# Side-chain replacements in a minibinder against a PhnB-like protein

The target was a bacterial PhnB-like domain-containing protein.

Target sequence: MLIQPYLFFDGRCEEALAFYGQAIGAQVQNLVRFKDNPEQPDDQPAGPRPPDGEKIMHASMKIGESLVNASDGDCLGKPTFQGFSLVINAKDEAEAKRYFHALADGGGVTMPLSKTFFASAFGMLHDRFGVHWMVMSPP

Starting binder sequence: SLAFELSNHVEDSMSDKQKEAIMAAAAAIRMGARNYYPEAIDLLKEYGGDADVIQAMIRYLEDNL

Folding the sequences together gives this model.
């Protein structure tokens, strides 16, 4: 059994995938746009989805040993990433600094990266999409 | 928040040990990681200094063990 995050970017998913690729080495494994799925479930789109075929219906990215799922959802909500953080366990302090700095670009620092008794570097941030991260390296 | 106030107390003139003690306590509080509280208390008592915010923080951590 696995648990995997599924993140809804509400129209910014493709930008997010590119950003995580540059910032933390995310590798897109699968990507399906709405235009690439000509057969929908027999749904009556009473939902609020505009028919933007270029938006991401589903994607997955590999980040180190983890898989993270993403999509644009219904594109009419405002994405909120509240009540959770994604944690990066970096190999060492140098990697932690690179990831922290890269992820914080266009976002905000919640707790500056610093040494603690449990980590050679530990910090907290939200990225430009509002995803919350903790970045840490072993003591 | 207490974690935010504590982390803002850090100044460049502080020793590395003092900064580390303050930031570890701030992180533990922010995460709600009570299993870190005993060591955070010990480090604050040894390296945190005598400022009122540090003493209040030690008291907070001790009260929430």
């Amino acid at each position: 059994m696995l648990i995997q995050p599924y993140l809804f970017f509400d129209g910014r998913c493709e930008e997010a995938l590119a950003f995580y690729g540059q910032a933390i080495g995310a590798q897109v494994q699968n990507l399906v746009r709405f235009k690439d799925n000509p057969e929908q479930p027999d749904d009556q789109p009473a939902g609020p989805r505009p028919p933007d075929g270029e938006k991401i219906m589903h994607a997955s990215m590999k980040i180190g040993e983890s898989l993270v799922n993403a999509s644009d959802g219904d594109c009419l909500g405002k994405p909120t990433f509240q009540g959770f953080s994604l944690v990066i366990n970096a190999k060492d302090e140098a990697e932690a600094k690179r990831y922290f700095h890269a992820l914080a670009d266009g976002g905000g620092v919640t707790m500056p990266l610093s040494k603690t008794f449990f980590a050679s570097a530990f910090g907290m941030l939200h990225d430009r999409f509002g995803v919350h991260w903790m970045v840490m390296s072993p003591p | 928040s207490l974690a935010f106030e504590l982390s803002n107390h850090v100044e460049d003139s502080m020793s590395d040990k003092q900064k580390e003690a303050i930031m570890a306590a701030a992180a533990a509080i922010r995460m709600g990681a009570r299993n870190y509280y005993p060591e955070a208390i010990d480090l604050l008592k040894e390296y945190g200094g005598d400022a009122d915010v540090i003493q209040a923080m030690i008291r907070y951590l001790e009260d929430n063990l």

All structures and binding effects described here were predicted by computation, not measured.

## Step 1: E20D

Binder E20, in helix 2, lay against target loop residues K115 and T116. Shortening it to aspartate was predicted to be deleterious. No reliable pose emerged, but since the charge was unchanged, the reach of glutamate may have mattered.

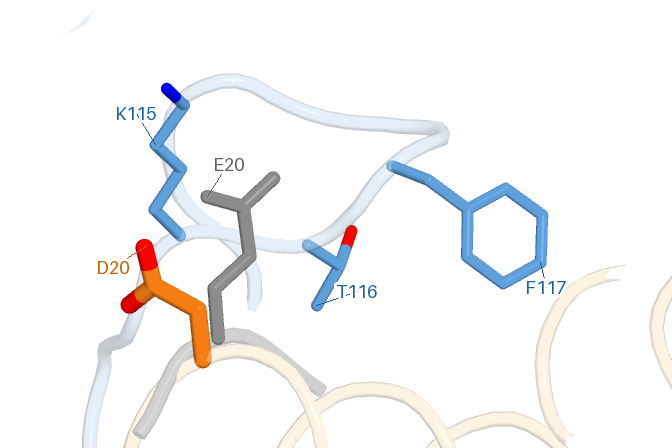
E20D is shown near target K115, T116 and F117, with the old side chain gray, the new one orange and target residues blue. In every panel, a dashed line is a polar contact in that particular model; only those that persist from model to model count as bonds in the text.

## Step 2: M31Q

Binder M31, also in helix 2, met a hydrophobic cluster of target F118, F122 and M134. Glutamine was predicted to be strongly deleterious. The complex could not be modelled with confidence, plausibly because a polar amide is costly to bury among nonpolar side chains.

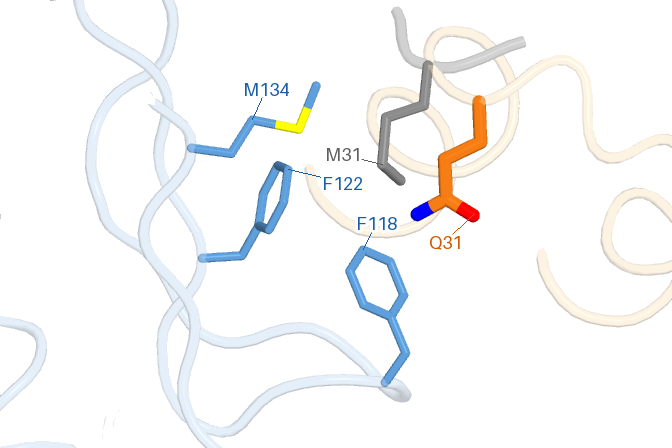
M31Q is overlaid on the incumbent's pose beside target F118, F122 and M134.

## Step 3: A27I+Y36W

Binder A27 in helix 2 touched target F118 and F122, while binder Y36 in helix 3 touched target F117 and F118. Enlarging both was predicted to be deleterious. The binder's placement became uncertain; crowding was a possible cause, though the effect could not be divided between the replacements.

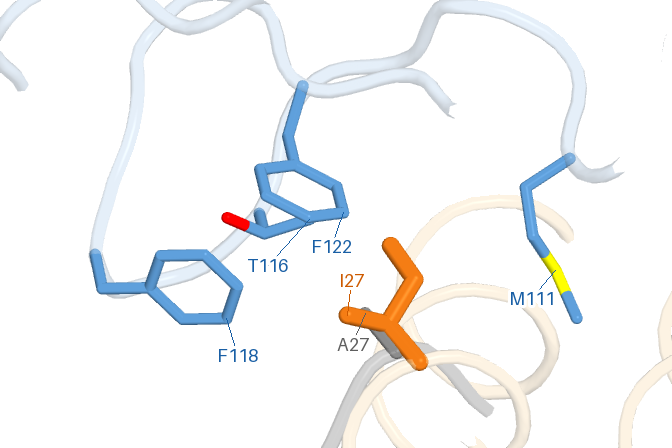
A27I is shown with target M111, T116, F118 and F122.

## Step 4: A24S+E39K

Binder A24 in helix 2 rested on target T116 and F117, and binder E39 in helix 3 reached the same phenylalanine. The pair was predicted to be strongly beneficial, and the variant became the incumbent.

Both new side chains kept the old contacts, and S24 added a hydrogen bond to the backbone of target F117. Serine can supply such a bond with little extra bulk, which may explain the gain. The charge reversal at binder position 39 could also have contributed, as neither replacement was tried alone.

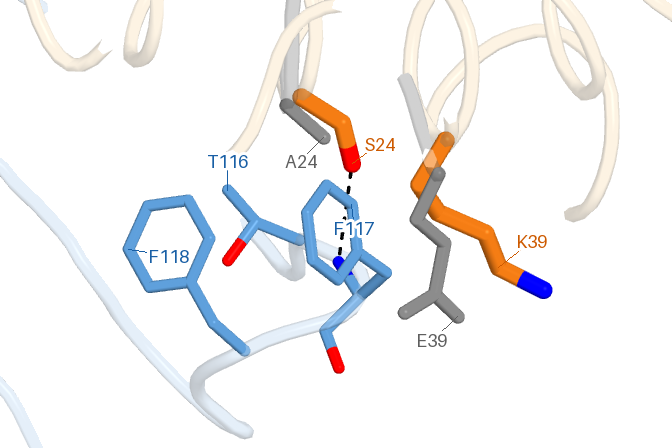
A24S+E39K is shown beside target T116, F117 and F118.

## Step 5: R30F

Binder R30, in helix 2, lay across target strand residues M111 and M124. Phenylalanine was predicted to be neutral, so the incumbent kept arginine. The ring touched both methionines and target T110, while binder M23 gained contact with target M111 and P112. These additions brought no evident advantage.

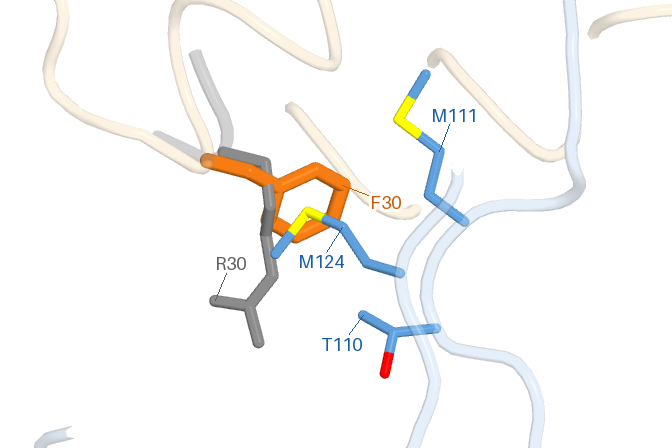
R30F is shown against target T110, M111 and M124.

## Step 6: M23R+R30V

In helix 2, binder M23 contacted target S114, and binder R30 contacted target M111 and M124. Together the replacements were predicted to be deleterious. R23 formed hydrogen bonds to target S114 and the backbone of target P112, whereas V30 retained only M124. The new bonds may not have repaid the reduced packing or the cost of removing water from arginine.

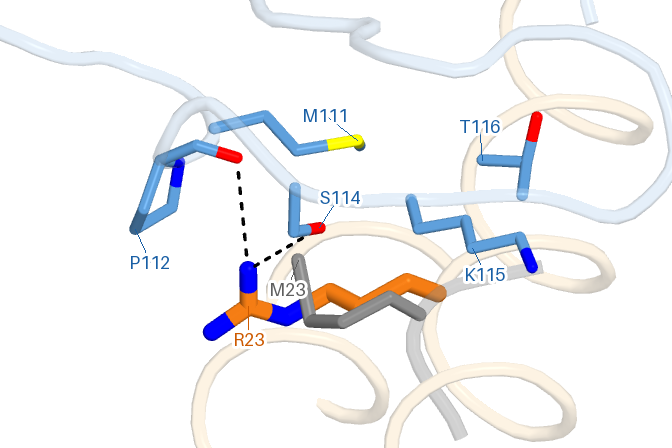
M23R is shown near target M111, P112, S114, K115 and T116.

## Step 7: E20Q+Y36F

Binder E20 adjoined target K115 and T116, and binder Y36 adjoined target F117 and F118. The predicted effect of replacing both was deleterious. Those contacts survived, and Q20 added a hydrogen bond to the backbone of target T116, so the contacts did not explain the decline. Losing the negative charge near K115, or the tyrosine hydroxyl, might have been responsible.

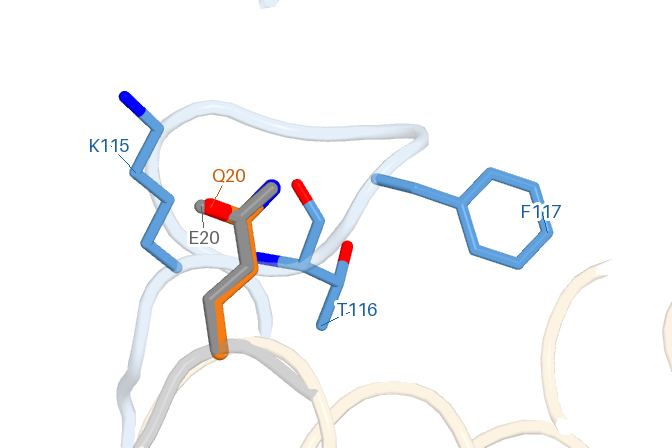
E20Q is shown beside target K115, T116 and F117.

## Step 8: Y36E

The ring of binder Y36 sat against target F117 and F118. Glutamate in its place was predicted to be deleterious. E36 reached only F117, suggesting that a charged, flexible side chain covered this aromatic surface less well than a ring.

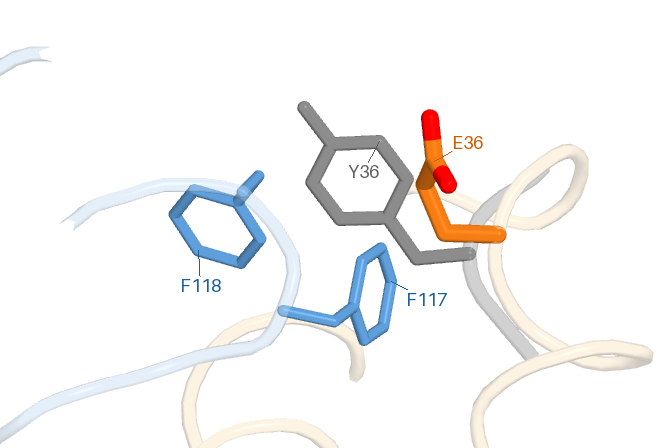
Y36E is shown with target F117 and F118.

## Step 9: K39L

Binder K39, carried forward from step 4, leaned on target F117. Leucine was predicted to be strongly deleterious. It still touched F117, leaving the loss unexplained by contacts. Since S24 was unchanged, lysine appeared to matter in its own right, perhaps through its length or positive charge.

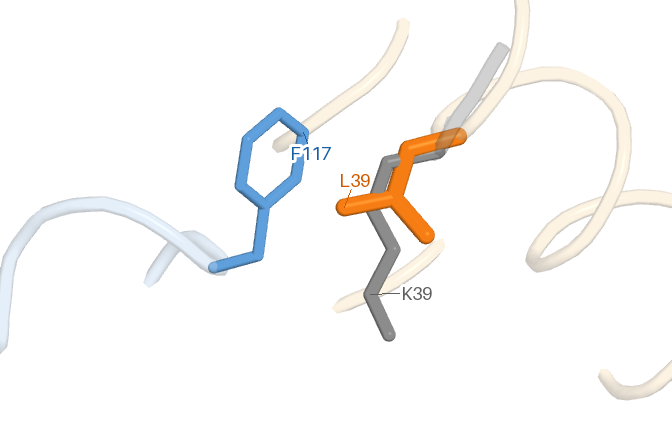
K39L is shown next to target F117.

## Step 10: M23A+A27R

Binder M23 bordered target S114, and binder A27 faced target F118 and F122. This combination was predicted to be strongly deleterious, and it yielded no dependable pose. As in step 3, a larger residue at binder position 27 may not have fitted, although trimming M23 could also have been costly.

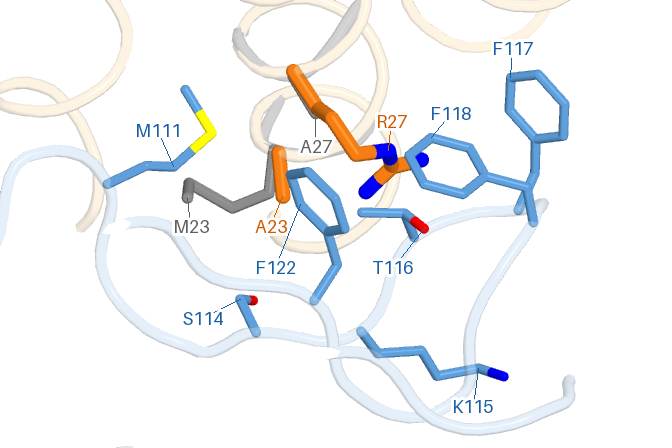
M23A+A27R is overlaid on the incumbent's pose near target M111, S114 through F118, and F122.

## Step 11: E20D+R30K

Binder E20 met target K115 and T116, while binder R30 met target M111 and M124. These charge-preserving replacements were predicted to be deleterious. K30 still touched both methionines; D20 formed a salt bridge with K115 but lost T116. Together with step 1, this suggested that aspartate was too short, although K30 may have shared the cost.

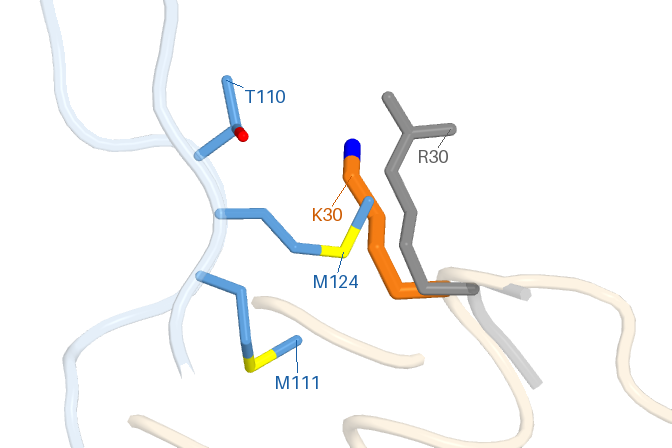
R30K is shown with target T110, M111 and M124.

## Step 12: S7Q

Binder S7, in helix 1, only grazed target P112. Glutamine was predicted to be beneficial and entered the incumbent. Q7 hydrogen-bonded to the backbone of target T110 and lay against target M111, while binder M23 gained contact with target M111 and P112. The longer side chain probably spanned a gap that serine could not.

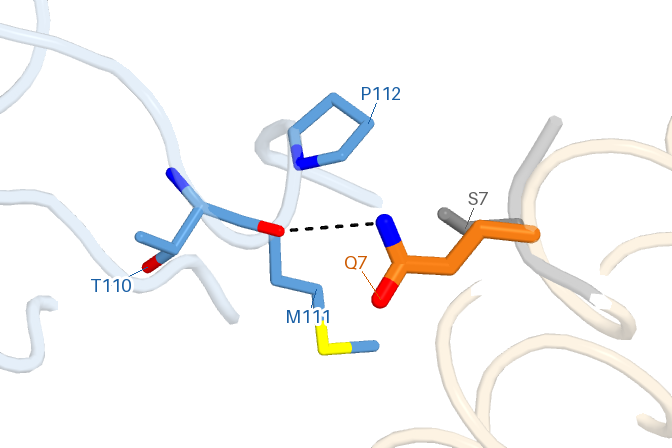
S7Q is shown beside target T110, M111 and P112.

## Step 13: R30F+M57G

Binder R30 still rested on target M111 and M124, whereas binder M57, in helix 4, had no lasting contact with the target. The pair was predicted to be beneficial, and both replacements were carried forward.

F30 kept the methionine contacts and added target T110, which binder F4 now touched too. G57 made no consistent target contact. Because R30F alone had been neutral in step 5, the gain may have depended on the newly present Q7 or on an indirect effect of G57; the variants did not separate these possibilities.

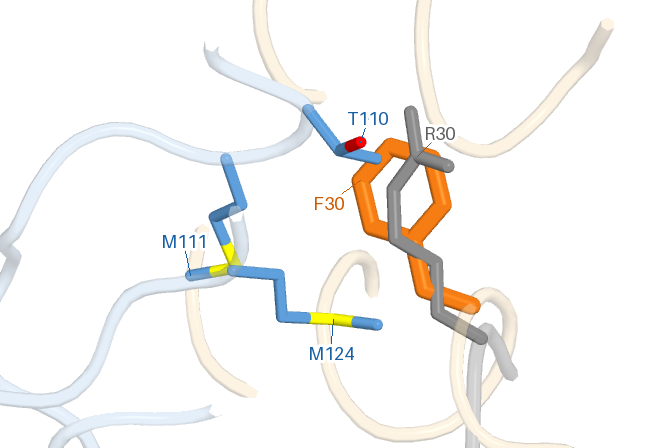
R30F is shown alongside target T110, M111 and M124.

## Step 14: Q7S

In the incumbent, binder Q7 bonded to the backbone of target T110 and touched target M111 and P112. Restoring serine was predicted to be deleterious. S7 merely brushed M111, binder A27 lost contact with that methionine, and binder F30 lost target T110. Glutamine thus seemed to help seat helix 2 as well as making its own bond.

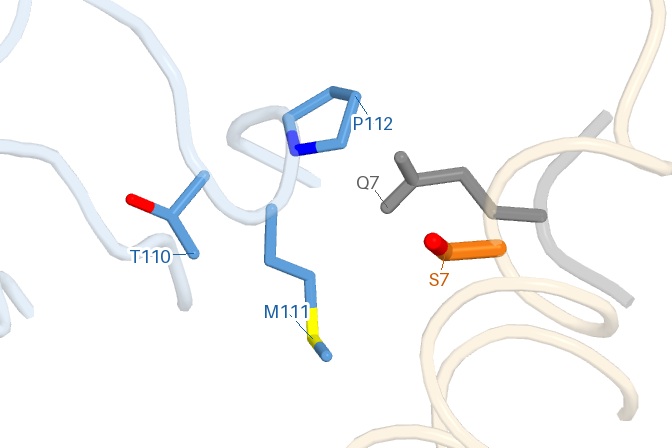
Q7S is shown near target T110, M111 and P112.

## Step 15: Y36W

Binder Y36 bridged target F117 and F118. Tryptophan, this time on its own, was predicted to be deleterious. W36 touched both rings, but binder Q7 lost target M111 and binder M31 lost target F118. The larger indole may have shifted the binder enough to loosen packing elsewhere.

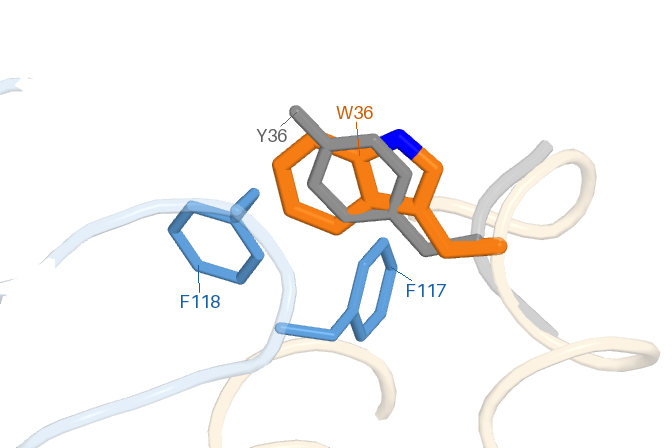
Y36W is shown against target F117 and F118.

## Step 16: F30S+A40M

Binder F30 covered target T110, M111 and M124, while binder A40, in helix 3, scarcely reached target F117. The predicted effect was strongly deleterious. M40 settled against F117, but S30 only skimmed the target methionines, and binder F4 lost T110. Uncovering the methionine patch was a likely cause, though crowding by M40 could not be excluded.

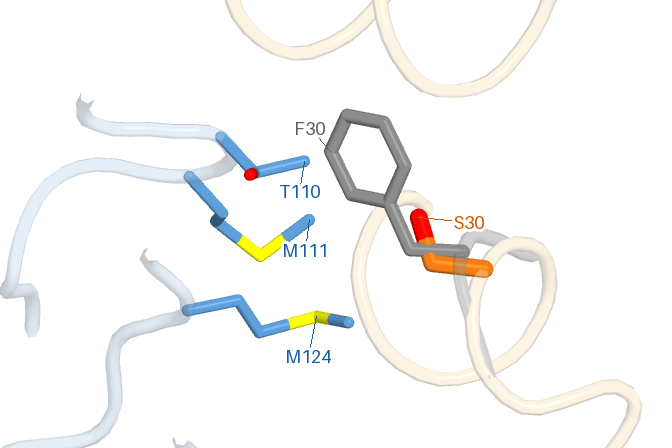
F30S is shown with target T110, M111 and M124.

## The final design and the target's preferences

The best design was the incumbent from step 13, carrying S7Q+A24S+R30F+E39K+M57G. Relative to the start, this set was predicted to be strongly beneficial, and its interface was modelled with confidence.

Final binder sequence: SLAFELQNHVEDSMSDKQKEAIMSAAAAIFMGARNYYPKAIDLLKEYGGDADVIQAGIRYLEDNL

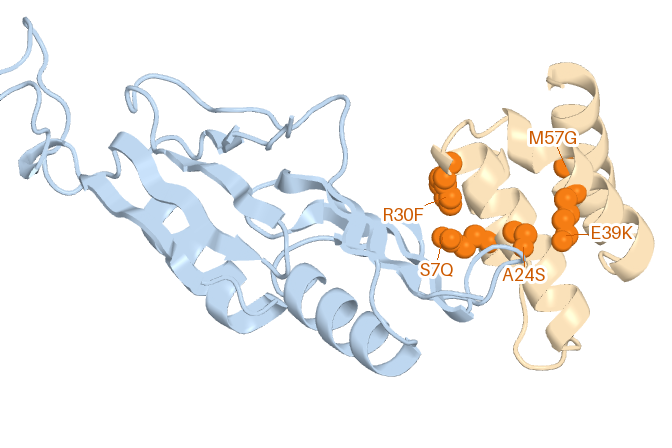
The final complex is shown with the target pale blue, the binder pale orange and side chains that differ from the start as orange spheres.

The predictions favored a binder that covered the target's phenylalanines and methionines with closely fitted side chains. On binder helix 2, this meant nonpolar M31 against target F118, F122 and M134, probably a small residue at 27, and a large one at 30, where phenylalanine or arginine covered target M111 and M124. Binder M23 was retained beside target S114. On helix 3, tyrosine was preferred at 36 and lysine at 39, both meeting target F117 alongside the unvaried binder L43.

Around this core, the predictions favored polar side chains of suitable length: binder Q7 and S24 bonding to the target backbone at T110 and F117, respectively, and binder E20 reaching target K115 and T116. In the binder, they disfavored shorter residues at 7 and 20, a polar amide at 31, glutamate or tryptophan at 36, and leucine at 39. Bulk at 27 and small residues at 30 also appeared unfavorable, although that evidence, like the support for S24, came only from paired replacements.